# Changing a minibinder against an F5/8 type C domain

A tyrosine lies on a strand of the target, where a loop, a helix and a strand of the binder all meet it. The target is an F5/8 type C domain-containing protein from Tigriopus californicus, possibly just one domain of it, and the binder has 92 residues. However plausible they look, all structures and binding effects here are computed, not measured.

Target: MCNGIQGMYWLPRSNSTISGYFIMDLGLHMQIQQFKMRNDYHDVKNSGSKDIEIKISNYTDSAWMSVVNVTLDDPLLFGHCDTPLEVIKIPHAIICRYVFLIAHTSYRKAAALRYFDVE

Starting binder: MNVSRFSASSSGLSSDLSSDSPFFLRIVKKLLEEASKYLEKVKGKSYEEKEKLARELFEKLKKIIEEEGVKNVELQLIFSDKGVLIGLKRFN

Structure prediction before any mutation:
Amino acid sequence: MCNGIQGMYWLPRSNSTISGYFIMDLGLHMQIQQFKMRNDYHDVKNSGSKDIEIKISNYTDSAWMSVVNVTLDDPLLFGHCDTPLEVIKIPHAIICRYVFLIAHTSYRKAAALRYFDVE
Amino acid sequence: MNVSRFSASSSGLSSDLSSDSPFFLRIVKKLLEEASKYLEKVKGKSYEEKEKLARELFEKLKKIIEEEGVKNVELQLIFSDKGVLIGLKRFN
Repeated sequence: MCNGIQGMYWLPRSNSTISGYFIMDLGLHMQIQQFKMRNDYHDVKNSGSKDIEIKISNYTDSAWMSVVNVTLDDPLLFGHCDTPLEVIKIPHAIICRYVFLIAHTSYRKAAALRYFDVE
Repeated sequence: MNVSRFSASSSGLSSDLSSDSPFFLRIVKKLLEEASKYLEKVKGKSYEEKEKLARELFEKLKKIIEEEGVKNVELQLIFSDKGVLIGLKRFN
């Protein structure tokens, strides 16, 4: 198991997960300018997030705004603990409280991230 | 950084977990409403108290998932200094 960079992480528990979602309550409305993440490959889980979308909102219901659509590099291409830190900047600072990350596809059997943060 | 993690699986038929569906978005709203209540309750509390309340939150989230009839999902709850993350993963 790799020591992660400090922050929240989202790891599969089952090797049969094909896609996944997480929702995050930041606890307050805050100005954010970028997202940071590290992809995750686990040889038992056969994990690797591929096509990622991030939506944000100031409300718990409707008004989710899509602000990121990216395809991550396959984490298998790196050493087990050497996946790069992806820094994804949004065009301008946005106030939000809720973050909704959707892993639409995965490289193998499971979507996962071992590091995620907002700044 | 203090991070706590809970996981559980709901068995049965998978349904309507498209990220755009009104059904899924209604569930997301219910999960976030409980998370927001938790974040208010834990202000100023010790780590042990936050963890105890997080276990209670996790049971409430499991109940919502079960009552809404969502099947074949893994529910995860992670909390830290940055807030609360609720993960949903489908499995076959």

The binder's third strand pairs with the target strand bearing that tyrosine, Tyr21, while its helix lies across target Ile23 and Asp25. Each trial changes the binder and is compared with the baseline, the best design so far.

## Trial 1: Phe91Ala

Phe91, in the binder's terminal loop, only grazes target Ser14, Ser16 and Thr17. Shrinking it to alanine leaves predicted affinity about the same, and the baseline stays. Alanine still brushes Ser14 and Thr17, so the ring probably contributes little.

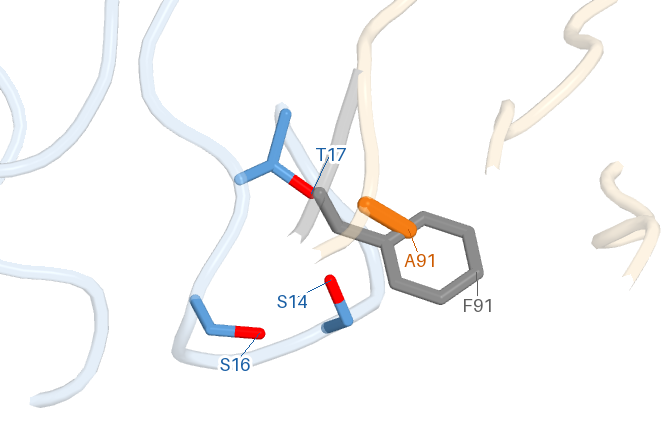
Phe91Ala beside target Ser14, Ser16 and Thr17, with the old side chain gray, the new one orange and target residues blue. In every panel, a dashed line is a polar contact in that particular model; the text counts only contacts that most of the models share.

## Trial 2: Arg90Pro + Phe91Leu

Arg90, on the third strand, forms a backbone hydrogen bond with target Ser19, while Phe91 makes only glancing contact. The pair is expected to enhance affinity and becomes the baseline.

Pro90 rests against target Tyr21 and bonds through its backbone to Thr17, while Leu91 remains peripheral. Proline's rigid ring plausibly suits the aromatic surface, though neither change is tested alone.

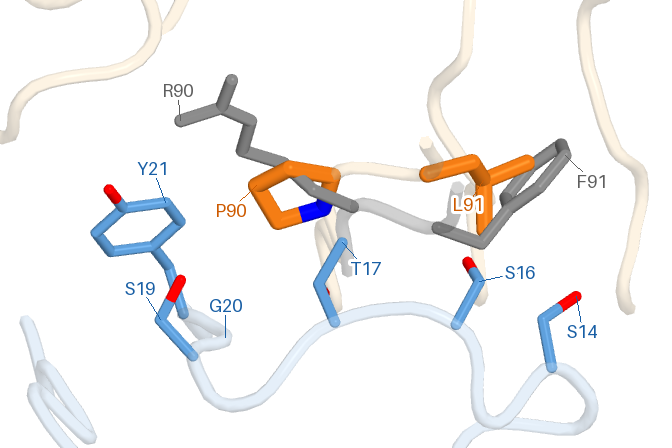
Arg90Pro + Phe91Leu near target Ser14, Thr17, Ser19 and Tyr21.

## Trial 3: Arg5Val + Pro90Lys

Arg5, on the first strand, hydrogen-bonds to the backbone of target Leu11, and Pro90 meets Thr17 and Tyr21. The modelled interface deteriorates sharply. Val5 finds no steady partner and Lys90 merely skims the target loop, so either loss could be responsible.

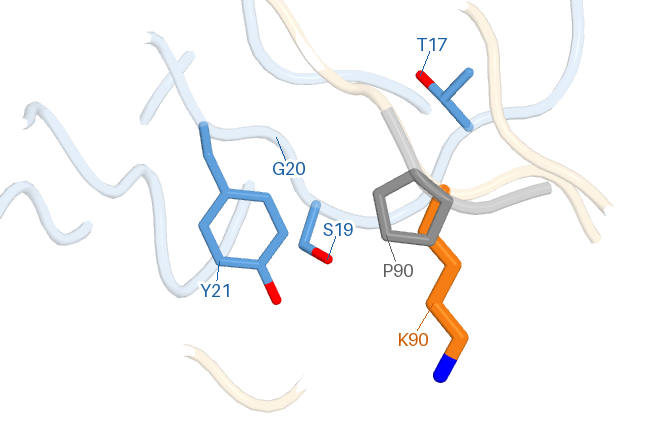
Pro90Lys near target Thr17, Ser19, Gly20 and Tyr21.

## Trial 4: Ile86Asp

Ile86, in the middle of the third strand, meets target Ile23 through both backbone bonding and side-chain packing. Aspartate is expected to reduce affinity greatly. No reliable binding arrangement emerges, plausibly because a charge is costly to bury against a hydrocarbon side chain.

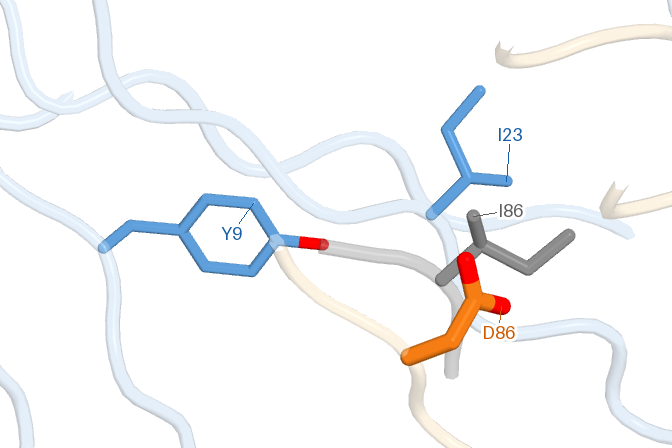
Ile86Asp with target Tyr9 and Ile23.

## Trial 5: Phe24Trp

Phe24, on the helix, lies against target Tyr21 and Phe100. With tryptophan, the modelled interface deteriorates badly. The larger ring keeps Phe100 but loses Tyr21, and binder Pro90 loses its bond to target Thr17. This aromatic patch seems better fitted to the smaller ring.

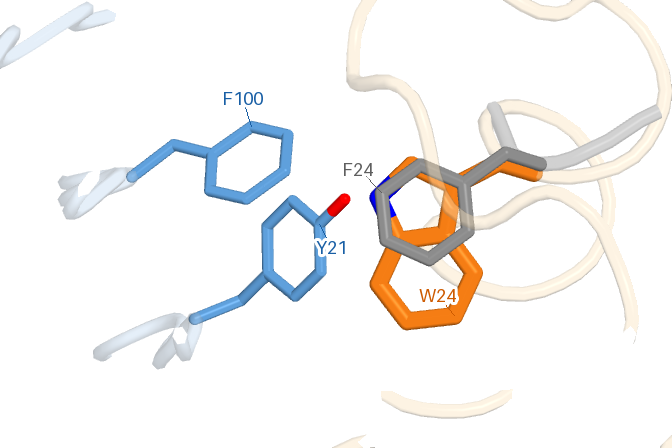
Phe24Trp with target Tyr21 and Phe100.

## Trial 6: Val84Arg

Val84, on the third strand, pairs through its backbone with target Asp25. Arginine is expected to reduce affinity severely. The variant's placement is too uncertain to read contacts from, but a long, charged side chain may not fit where the strands join.

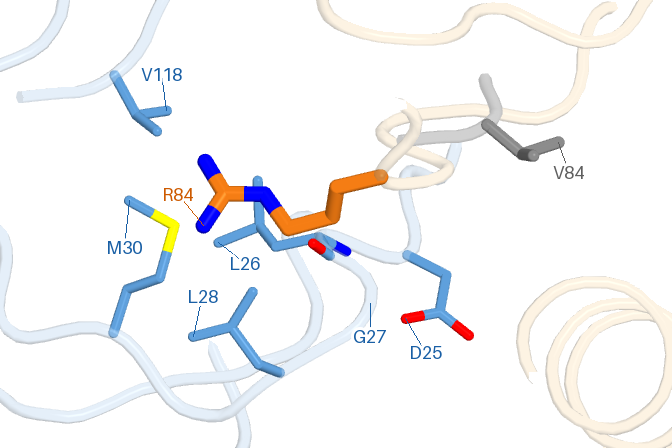
Val84Arg, laid onto the earlier design's pose, near target Asp25, Leu26, Met30 and Val118.

## Trial 7: Leu39Trp

Leu39, on the helix, rests on target Asp25. A large deterioration of the modelled interface follows the change. Trp39 reaches target Leu26 and Gly27 instead, while binder Leu31 and Ile86 both lose their packing with Ile23. The extra bulk may lever the binder off that central residue.

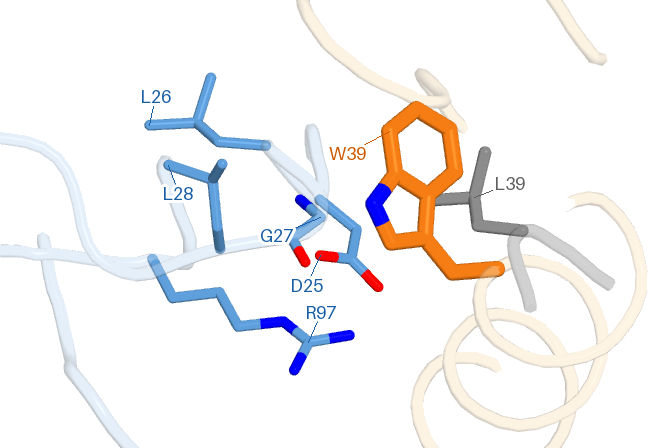
Leu39Trp near target Asp25, Leu26, Gly27 and Arg97.

## Trial 8: Ser36Ala + Leu88Phe

Ser36, on the helix, hydrogen-bonds to target Asp25, Arg97 and Tyr98, and Leu88, on the third strand, pairs with the backbone of Tyr21. Together the changes are expected to reduce affinity.

Phe88 keeps the pairing and adds packing against Tyr21, but Ala36 loses serine's hydrogen bonds. The missing hydroxyl is the likelier cause, although the effects are not separated.

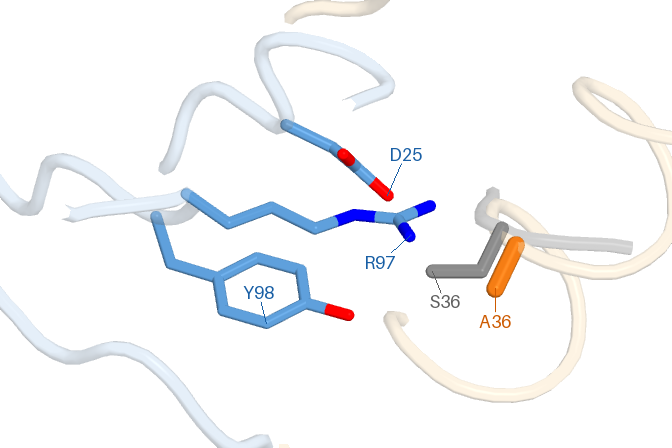
Ser36Ala with target Asp25, Arg97 and Tyr98.

## Trial 9: Glu74Lys

Glu74, on the second strand, touches target Pro12 and Arg13 and hydrogen-bonds to the backbone of Arg13 and Ser14. When its charge is reversed, the modelled interface deteriorates. Lysine holds no lasting contact, and binder Pro90 loses target Thr17 and Tyr21. This loop probably prefers a carboxylate, which can accept bonds from backbone NH groups.

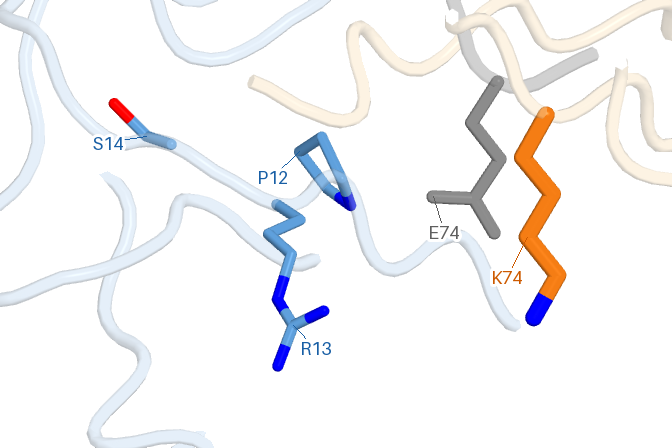
Glu74Lys with target Pro12, Arg13 and Ser14.

## Trial 10: Leu32Ile + Ser36Trp

On the helix, Leu32 nestles among target Ile23, Thr60, Trp64 and Tyr98, and Ser36 bonds to Asp25, Arg97 and Tyr98. The pair is expected to reduce affinity substantially.

Ile32 keeps only Tyr98 of those partners and picks up Asp25. Trp36 bonds to Asp25 but loses Arg97 and Tyr98. Other helix contacts also shift, suggesting that added bulk, altered branching or both displace the helix.

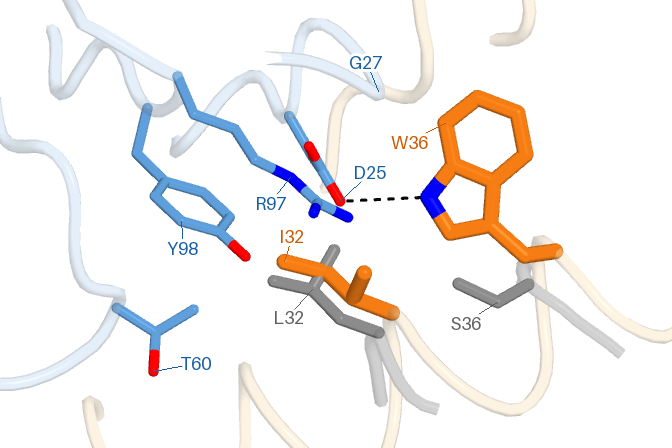
Leu32Ile + Ser36Trp, with the old binder laid onto the new pose, near target Asp25, Gly27, Thr60, Arg97 and Tyr98.

## Trial 11: Leu31Ala

Leu31 is one of the helix residues covering target Ile23. Trimming it to alanine is expected to reduce affinity. The methyl group scarcely reaches Ile23, which probably leaves a gap in the hydrophobic packing.

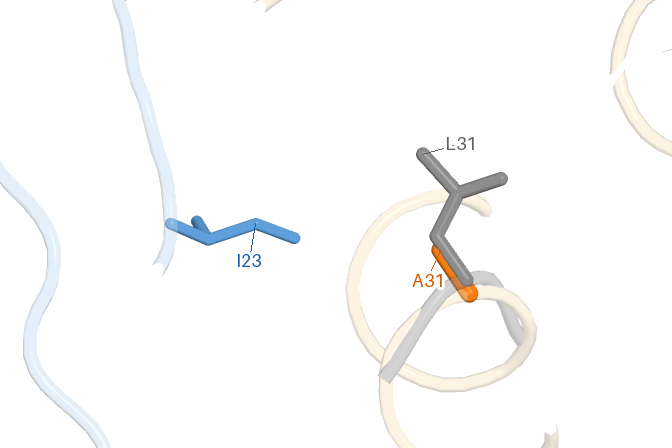
Leu31Ala with target Ile23.

## Trial 12: Lys89Phe

Lys89, on the third strand, touches target Pro12 and hydrogen-bonds to the backbone of Thr17. With phenylalanine the modelled interface improves, and this design becomes the baseline.

The ring settles among target Trp10, Leu11, Pro12 and Gly20, while binder Pro90 gains a backbone-to-backbone bond with Thr17. This largely nonpolar recess seems better served by an aromatic ring than by a flexible, charged chain.

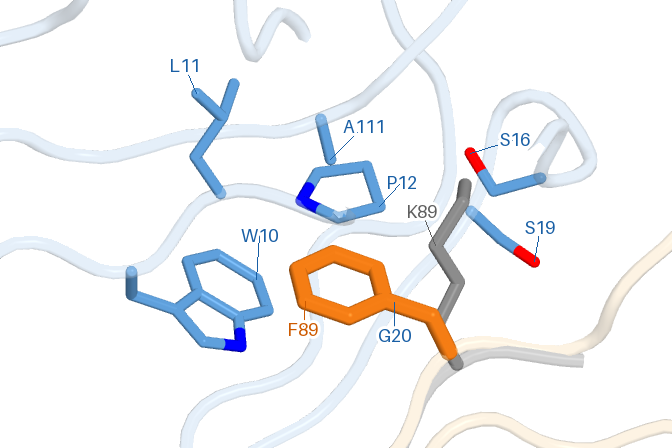
Lys89Phe among target Trp10, Leu11, Pro12 and Gly20.

## Trial 13: Ser9Ile + Leu85Met

Ser9, on the first strand, only brushes target Ser14, whereas Leu85, on the third, sits against Met8, Phe22 and Met24. This combination is expected to reduce affinity.

Ile9 stays peripheral, and Met85 trades target Met24 for Trp10. Binder Ser36 and Pro90 each lose a backbone bond, which may matter, but this trial cannot say which change is responsible.

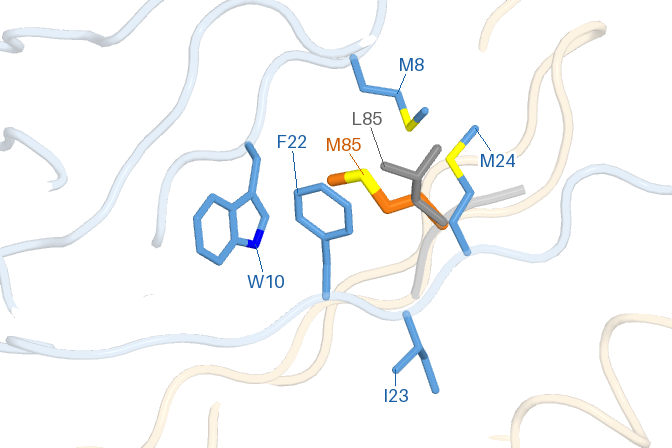
Leu85Met near target Met8, Trp10, Phe22 and Met24.

## Trial 14: Glu33Lys

Glu33, on the helix, makes only slight contact with target Thr60. The modelled interface deteriorates with lysine. Its contact is just as slight, so local interactions do not explain the result, although binder Leu31 loses target Ile23 and binder Ser36 loses its backbone bond to Asp25.

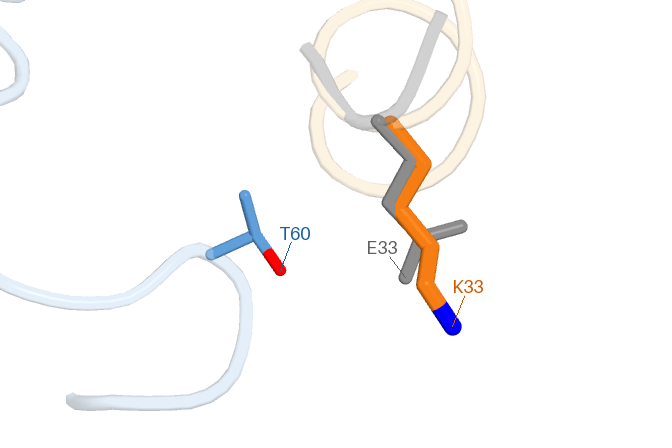
Glu33Lys with target Thr60.

## Trial 15: Leu85Met

Leu85, which lies against target Met8, Phe22 and Met24, now changes alone. Predicted affinity is essentially unchanged, and the baseline stays. Methionine keeps the same partners, as suits a hydrophobic side chain of similar size. The decline in trial 13 therefore probably comes from Ser9Ile or from the combination.

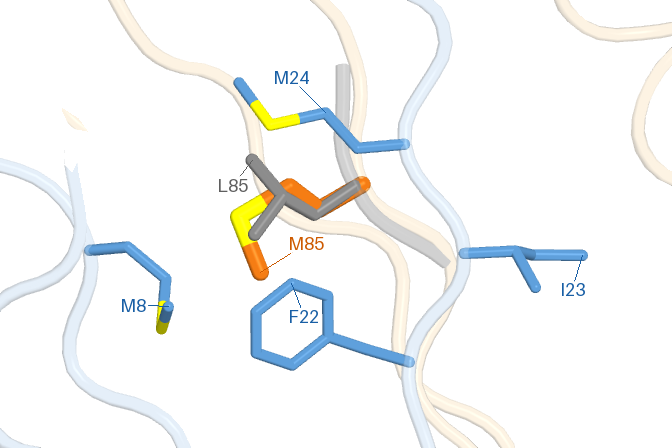
Leu85Met near target Met8, Phe22, Ile23 and Met24.

## Trial 16: Glu74Arg

In the current baseline, Glu74 touches target Pro12 and Arg13 and hydrogen-bonds to Arg13 and Ser14. Arginine is expected to reduce affinity greatly. It keeps the packing but loses the bonds and puts a positive charge beside Arg13. Together with the lysine result, this suggests that the loop favors an acidic partner.

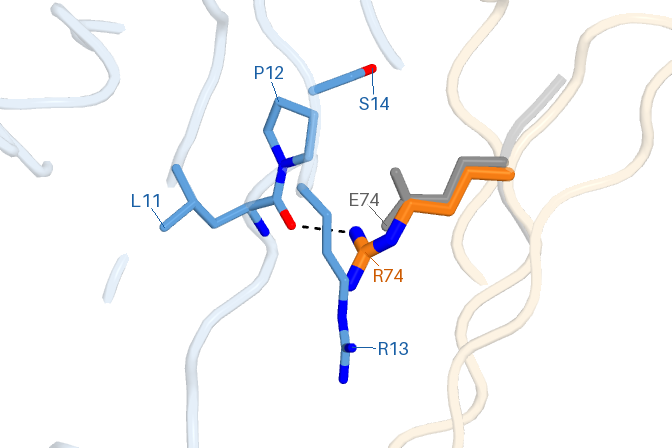
Glu74Arg with target Leu11, Pro12, Arg13 and Ser14.

## Trial 17: Ile78Val + Ile86Thr

Ile78, on the second strand, contacts target Met8 and Trp10, and Ile86 both pairs with and presses against Ile23. The modelled interface deteriorates. Val78 no longer reaches Trp10, and Thr86 keeps the backbone bond but loses the packing. Both changes remove nonpolar surface, and either could account for the decline.

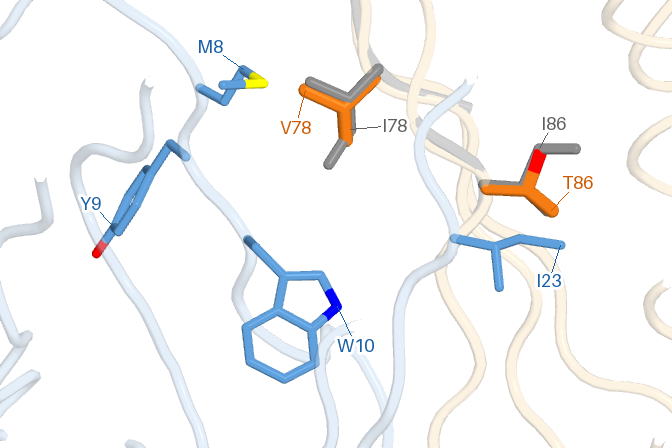
Ile78Val + Ile86Thr near target Met8, Tyr9, Trp10 and Ile23.

## The resulting design

The best design comes from trial 12 and carries Lys89Phe + Arg90Pro + Phe91Leu. It is expected to enhance affinity greatly over the start, and its interface is predicted with confidence.

Final binder: MNVSRFSASSSGLSSDLSSDSPFFLRIVKKLLEEASKYLEKVKGKSYEEKEKLARELFEKLKKIIEEEGVKNVELQLIFSDKGVLIGLFPLN

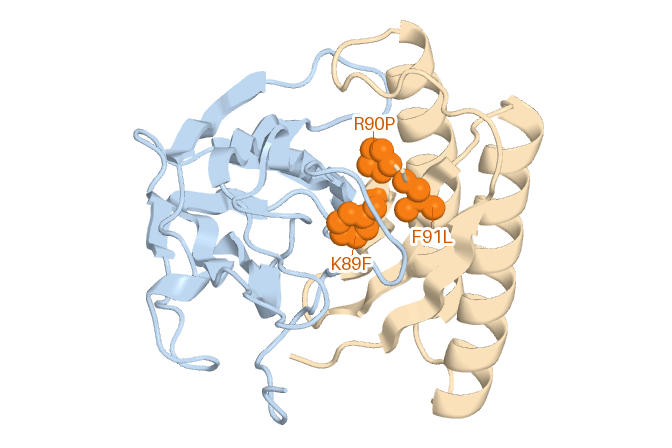
The whole final complex, with the target pale blue, the binder pale orange and the side chains that differ from the start as orange spheres.

## What this target wants from a binder

The predictions favor a strand whose positions 84, 86 and 88 pair with target Asp25, Ile23 and Tyr21, backed by well-fitted hydrophobic side chains. Binder Leu31 and Ile86 cover target Ile23, probably helped by Leu32, and Phe24 spans target Tyr21 and Phe100. Phenylalanine at binder position 89 suits the recess by target Trp10 and Pro12, and proline at 90 appears to suit Tyr21. Position 85 accepts leucine or methionine, while 91 seems permissive.

Among polar contacts, they favor glutamate at binder position 74, facing target Arg13 and Ser14, and probably a small hydroxyl side chain at 36, facing target Asp25, Arg97 and Tyr98.

They disfavor positive charge at binder positions 33 and 74, arginine at 84, aspartate at 86, tryptophan at 24 or 39, and smaller side chains over target Ile23.